Interviewer: Our target is a PilZ domain-containing protein from Desulfobulbus: MDKRQYPRIKVRNMHIDVSDGIGACSGTVHDISRSGLCLFDLPARVGRKSASYTVVVSHGDRLFKFRVRPRWQTADRLYKRMGVEIADPPARWRDYVHALEPVARRNG

The starting nanobody, numbered sequentially along its chain, is: QVQLQESGGGLVQAGGSLRLSCAASGRTFSTTPMGWFRQAPGKEREFVAAIFSYAGITNYADSVKGRFTISRDNAKNTVYLQMNSLKPEDTAVYYCAANRFFYPDSEDAYWGQGTQVTVSS

Backbone model:
Amino acid sequence: MDKRQYPRIKVRNMHIDVSDGIGACSGTVHDISRSGLCLFDLPARVGRKSASYTVVVSHGDRLFKFRVRPRWQTADRLYKRMGVEIADPPARWRDYVHALEPVARRNG
Amino acid sequence: QVQLQESGGGLVQAGGSLRLSCAASGRTFSTTPMGWFRQAPGKEREFVAAIFSYAGITNYADSVKGRFTISRDNAKNTVYLQMNSLKPEDTAVYYCAANRFFYPDSEDAYWGQGTQVTVSS
Repeated sequence: MDKRQYPRIKVRNMHIDVSDGIGACSGTVHDISRSGLCLFDLPARVGRKSASYTVVVSHGDRLFKFRVRPRWQTADRLYKRMGVEIADPPARWRDYVHALEPVARRNG
Repeated sequence: QVQLQESGGGLVQAGGSLRLSCAASGRTFSTTPMGWFRQAPGKEREFVAAIFSYAGITNYADSVKGRFTISRDNAKNTVYLQMNSLKPEDTAVYYCAANRFFYPDSEDAYWGQGTQVTVSS
């Protein structure tokens, strides 16, 4: 089986708080994988001063705290979008995301 | 009109403790981040601690981890900073912040006027 990355899943009503060592902000999560997140609605100044940030992700009654590394960012009018990689994804996170993944390859 | 009012600062010997309070009025902040910053003379305002929207999840600056505890009482619209094992380098004016964004130079955040903490050796 040749898989280069875990599947990405678009989500609704998933929120993120970011602490980058200079300040804190809230944003929204557009999509997730077992190892990463795509973040929307971040202020443009969200940190270029650190190689990694602490985030708290909430979805329903589920909460996850971990460190992420920025991988890309792009302007989105008055805000920015940011792709981040989870530094050491907790098993709770990987299992949660896995349960949300489409069943695409059961016997392949 | 939103206002944040800090209290609980003062003079304390090294090794001592203080508890800061920040009472918010004019709006409820139960679902937004709140936090504490500090500014020592001649230095930029720096992050100390944040408490996030849910379940008391917190983050701390490395310099205060294990000594400071941030907490929130949503019924009182108030955030607290319990400061233990204080050191002279903790001497600063402590500021409360709230809103979706709170960066030191941000006009998007609400800030208190600050409370002085002085730690003597």

How does it sit?

Designer: Its CDR3 pairs backbone to backbone with the target strand at Ala24 to Ser26, while CDR2 lies across target Asp17, Ser19, Val56 and Leu63. Every structure, gain, loss and tie here is a computed estimate rather than a measurement.

Interviewer: Binder Arg100 hydrogen-bonds to the backbone of target Ser26 and Asp41. Does Arg100Thr cost us binding?

Designer: Yes, binding is predicted to drop, and no reliable pose emerges. Threonine is probably too short to replace arginine's side-chain bonds.

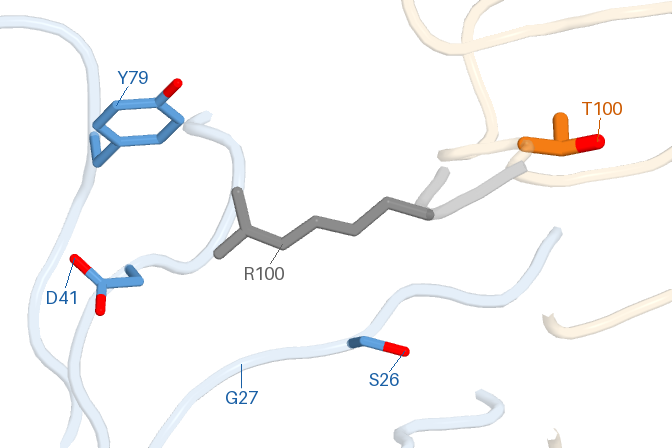
Arg100Thr overlaid on the earlier pose near target Ser26 and Asp41, with the old side chain gray, the new orange and target residues blue. These views use one predicted model apiece and draw its polar contacts as dashes; the description keeps to bonds found in a majority of the models.

Interviewer: In CDR2, Phe52 rests against target Asp17, Ser19 and Val56, and Tyr54 against Ser58 and Leu63. What's the likely effect of Phe52Ile/Tyr54Phe?

Designer: Likely no real change, so the incumbent, our best design so far, stays. Ile52 meets target Asp17 and Ala24, Phe54 only grazes the surface, and two CDR2 hydrogen bonds disappear, apparently at little cost.

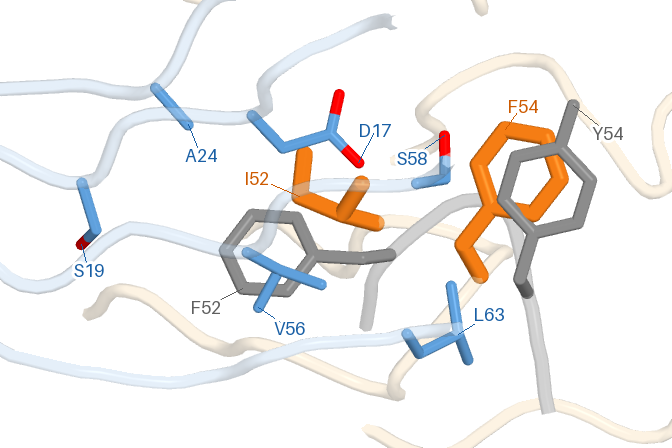
Phe52Ile/Tyr54Phe near target Asp17, Ala24 and Leu63.

Interviewer: Phe101 in CDR3 touches target Cys25, Pro43 and Tyr79. Does Phe101Ile strengthen or weaken the complex?

Designer: Neither, by prediction. Isoleucine keeps only the Pro43 contact, which suggests the ring is dispensable.

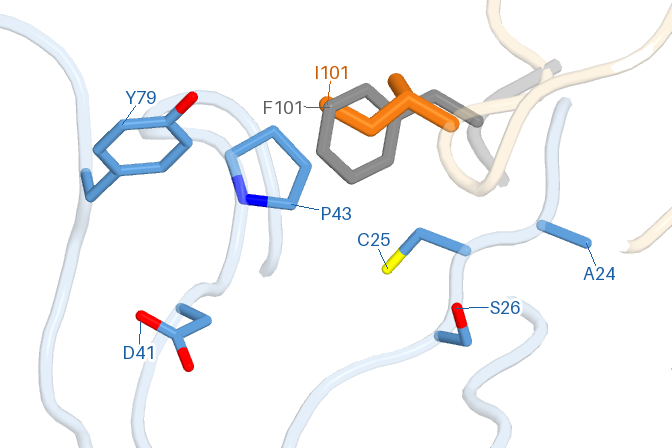
Phe101Ile near target Cys25, Pro43 and Tyr79.

Interviewer: Back to Phe52, over target Asp17, Ser19 and Val56. Does Phe52Arg give better affinity than the incumbent has?

Designer: No, poorer predicted affinity, without a dependable pose. Burying a charge here may cost more than the nearby aspartate repays.

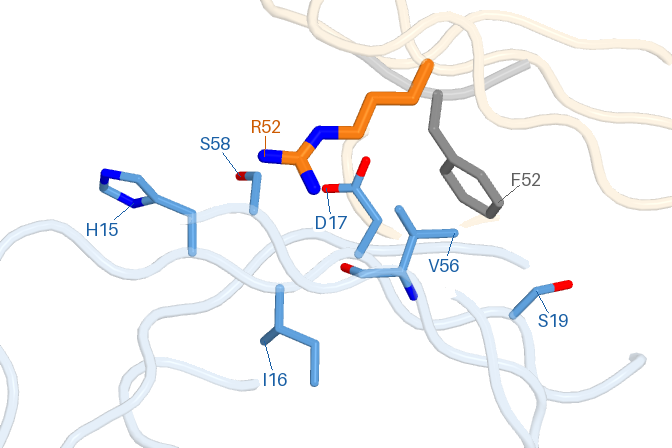
Phe52Arg overlaid on the earlier pose near target Asp17, Ser19 and Val56.

Interviewer: Tyr103 hydrogen-bonds to target Asp20 and covers Ile22 through Cys25, while binder Asp105 brushes target Arg45. With Tyr103Leu/Asp105Lys, would the binder hold more firmly?

Designer: No, less firmly in the model, and its placement is uncertain. Leucine cannot make that hydrogen bond, and lysine might repel Arg45; either could matter.

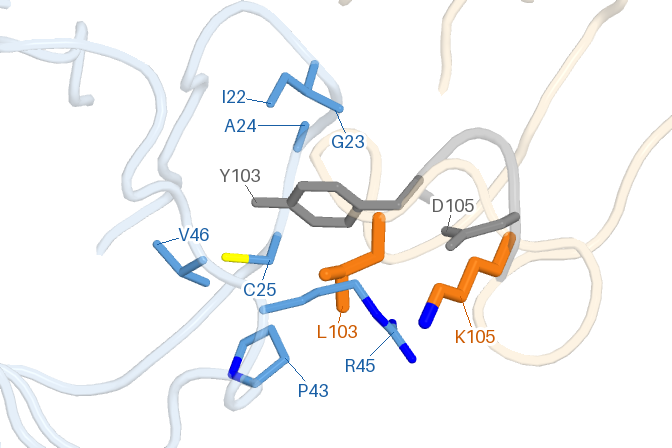
Tyr103Leu/Asp105Lys overlaid on the earlier pose near target Ile22, Cys25 and Arg45.

Interviewer: Beside that tyrosine, Phe102 lies against target Ala24 and pairs with its backbone. Does Phe102Asp/Tyr103Thr cost us anything?

Designer: Yes, we expect a loss, with no trustworthy pose. Swapping both rings for small polar groups plausibly strips away too much packing.

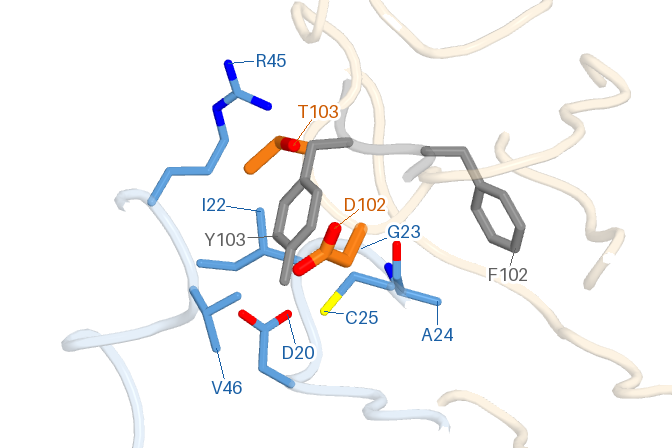
Phe102Asp/Tyr103Thr overlaid on the earlier pose near target Asp20 and Ala24.

Interviewer: What's the likely effect of Tyr103Leu alone, at the contact with target Asp20 and Ile22 through Cys25?

Designer: Likely a loss, again with the pose unresolved. This mutation is enough by itself, so a hydrophobic side chain seems insufficient without tyrosine's ring or hydroxyl.

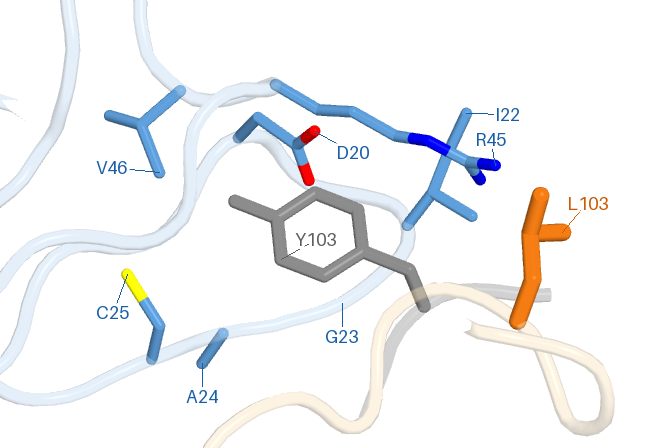
Tyr103Leu near target Asp20, Ile22 and Cys25.

Interviewer: Does Phe52Ile/Tyr54Met, replacing the rings on target Val56 and Leu63, strengthen or weaken the complex?

Designer: It is predicted to weaken it, leaving no convincing pose. Ile52 is tolerated alongside Phe54, so methionine seems the poorer partner, though the contacts don't say why.

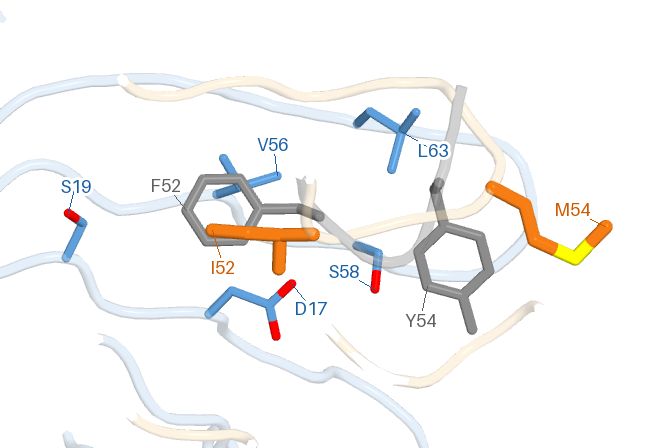
Phe52Ile/Tyr54Met overlaid on the earlier pose near target Asp17, Val56 and Leu63.

Interviewer: Asn59 in CDR2 hydrogen-bonds to target Ser19, and Phe102 sits on target Ala24. Does Asn59Glu/Phe102Met give better affinity?

Designer: Yes, far better predicted affinity, making this the incumbent. Glu59 still touches Ser19 and forms a salt bridge with target Lys65, while Met102 keeps the backbone pairing. The bridge may help, but the two mutations' contributions can't be separated.

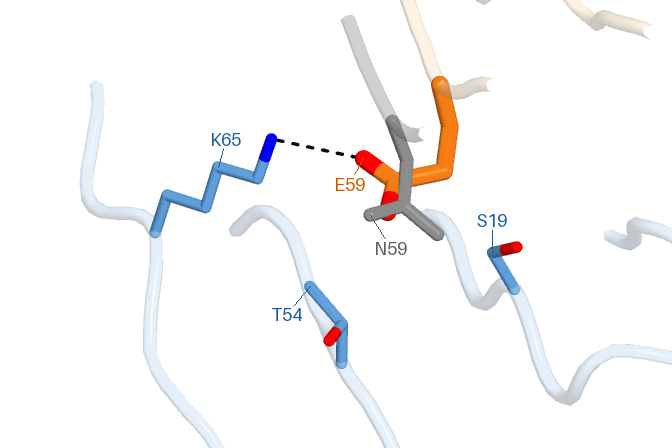
Asn59Glu near target Ser19, Thr54 and Lys65.

Interviewer: Tyr54 leans on target Ser58 and Leu63, and Tyr103 still bonds to target Asp20. With Tyr54Asn/Tyr103Lys, would the binder hold more firmly?

Designer: No, far less firmly by prediction, with no settled pose. Given leucine's result, I suspect position 103, where lysine would also approach target Arg45, but Asn54 may contribute.

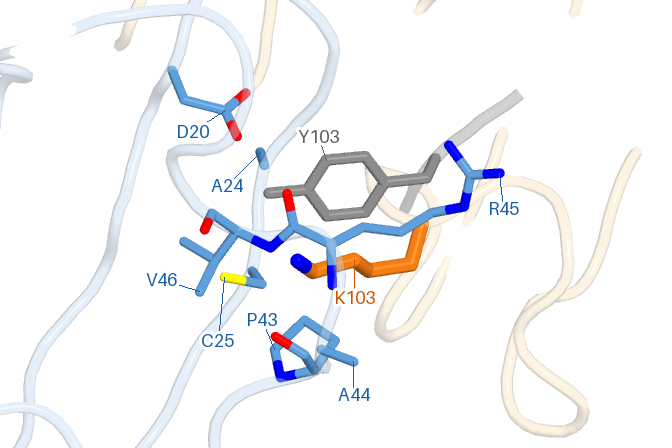
Tyr103Lys overlaid on the earlier pose near target Asp20, Cys25 and Arg45.

Interviewer: Arg100 still bonds to the backbone of target Ser26 and Asp41. Does Arg100Asn cost us binding?

Designer: Yes, computed binding falls. The binder shifts, Asn100 lands against target Cys25 and Pro43, and Glu59 loses its salt bridge. Arginine's reach may help hold the loop in register.

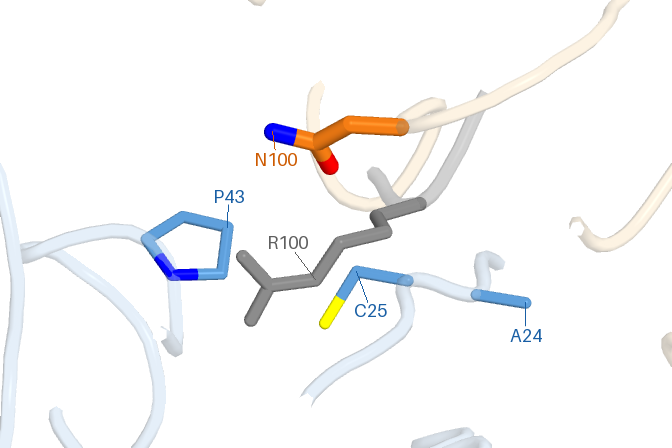
Arg100Asn near target Ala24, Cys25 and Pro43, with the old binder overlaid on the new pose.

Interviewer: In the incumbent, Glu59 and Asp105 form salt bridges with target Lys65 and Arg45, respectively. What's the likely effect of Glu59Met/Asp105Gly?

Designer: Likely a gain, and it becomes the incumbent. Met59 spreads over target Asp17, Val18, Ser19, Val55 and Val56. Gly105 and binder Pro104 make backbone hydrogen bonds to Arg45, and Tyr103 reaches target Val46. Together, broader packing and a more pliable loop seem to outweigh both bridges.

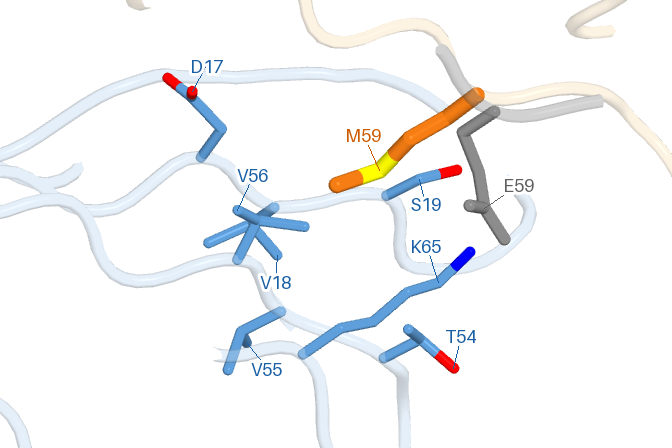
Glu59Met near target Ser19, Val56 and Lys65.

Interviewer: Tyr103 now touches target Pro43, Arg45 and Val46 as well as the stretch from Asp20. Does Tyr103Val strengthen or weaken the complex?

Designer: Weakens it, the model says. Valine only skims target Gly23, Pro43 and Arg45 and makes no bond to Asp20, so it probably leaves this hollow underfilled.

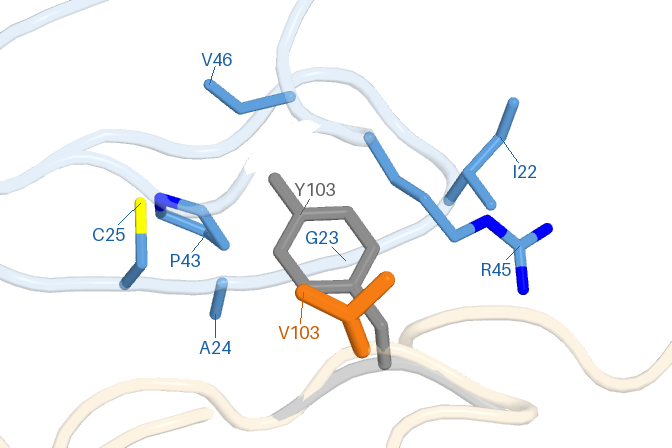
Tyr103Val near target Gly23, Pro43 and Arg45.

Interviewer: Tyr54 now hydrogen-bonds to target His15 and touches Ser58. Does Tyr54Gly give better affinity?

Designer: Yes, better predicted affinity, so we carry it forward. Glycine makes no lasting contact, but the binder's framework Phe47 gains target Ser19 and Ile22. Perhaps a trimmed CDR2 lets the body settle closer.

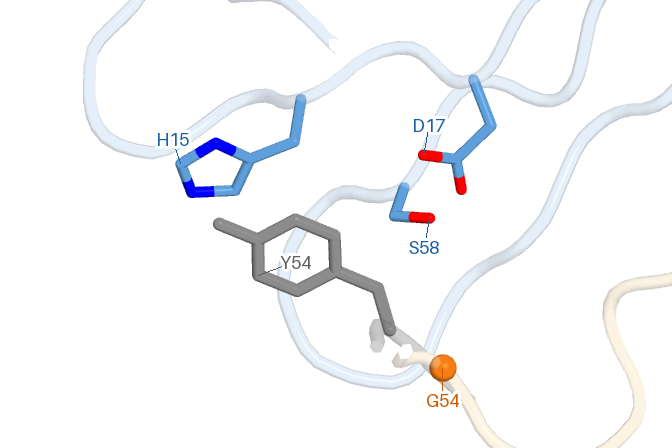
Tyr54Gly near target His15, Asp17 and Ser58.

Interviewer: Arg100 bonds to target Ser26 and Asp41, and Phe101 touches target Leu42, Pro43 and Tyr79. With Arg100Lys/Phe101Tyr, would the binder hold more firmly?

Designer: No, we expect about the same hold, and the incumbent stays. Lys100 keeps the backbone pairing with Ser26, while Tyr101 takes over bonding to Asp41's backbone, possibly compensating for the arginine.

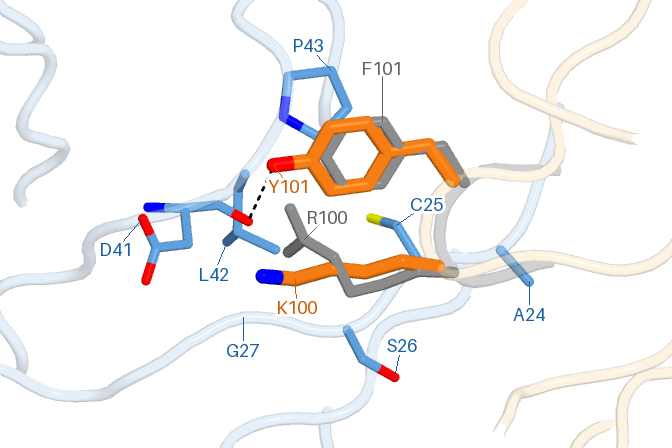
Arg100Lys/Phe101Tyr near target Ser26, Asp41 and Pro43.

Interviewer: Starting from those same arginine and phenylalanine contacts, does Arg100Ser/Phe101Val cost us binding?

Designer: Yes, a large predicted loss. Ser100 retains only the Ser26 backbone pairing, Val101 touches only Pro43, and Gly105 loses its bond to target Arg45. Shortening residue 100 is the likelier cause, given the earlier single mutations, though valine may add to it.

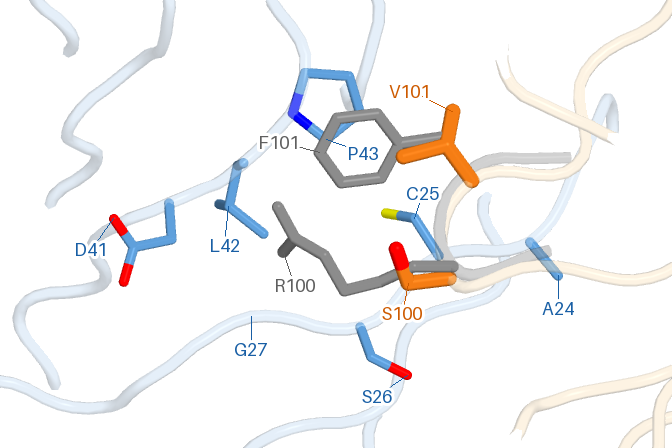
Arg100Ser/Phe101Val near target Ser26, Asp41 and Pro43.

Interviewer: Which design comes out best?

Designer: Tyr54Gly/Asn59Met/Phe102Met/Asp105Gly, with a confidently modelled interface and far better predicted binding than the start: QVQLQESGGGLVQAGGSLRLSCAASGRTFSTTPMGWFRQAPGKEREFVAAIFSGAGITMYADSVKGRFTISRDNAKNTVYLQMNSLKPEDTAVYYCAANRFMYPGSEDAYWGQGTQVTVSS

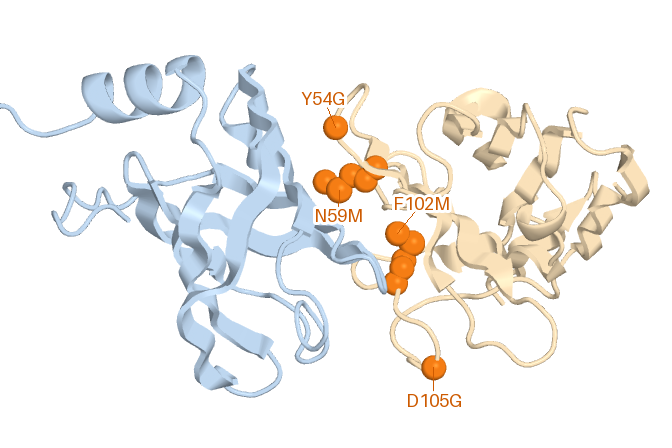
The final complex, with the target pale blue, the binder pale orange and side chains that differ from the start as orange spheres.

Interviewer: What does this target want from a binder?

Designer: The predictions favor a CDR3 whose backbone pairs with target Ala24 and Ser26, with tyrosine at 103 bonding to target Asp20 and filling the space between Ile22 and Val46. Position 100 suits a long, positive side chain: arginine, or lysine alongside Tyr101. Position 101 tolerates isoleucine or an aromatic ring against target Pro43, and 102 accepts methionine.

They also favor glycine at 54 and, as a pair, methionine at 59 across the target's strands with glycine at 105 beside target Arg45. They argue against arginine at the hydrophobic position 52, short side chains at 100, and giving up Tyr103.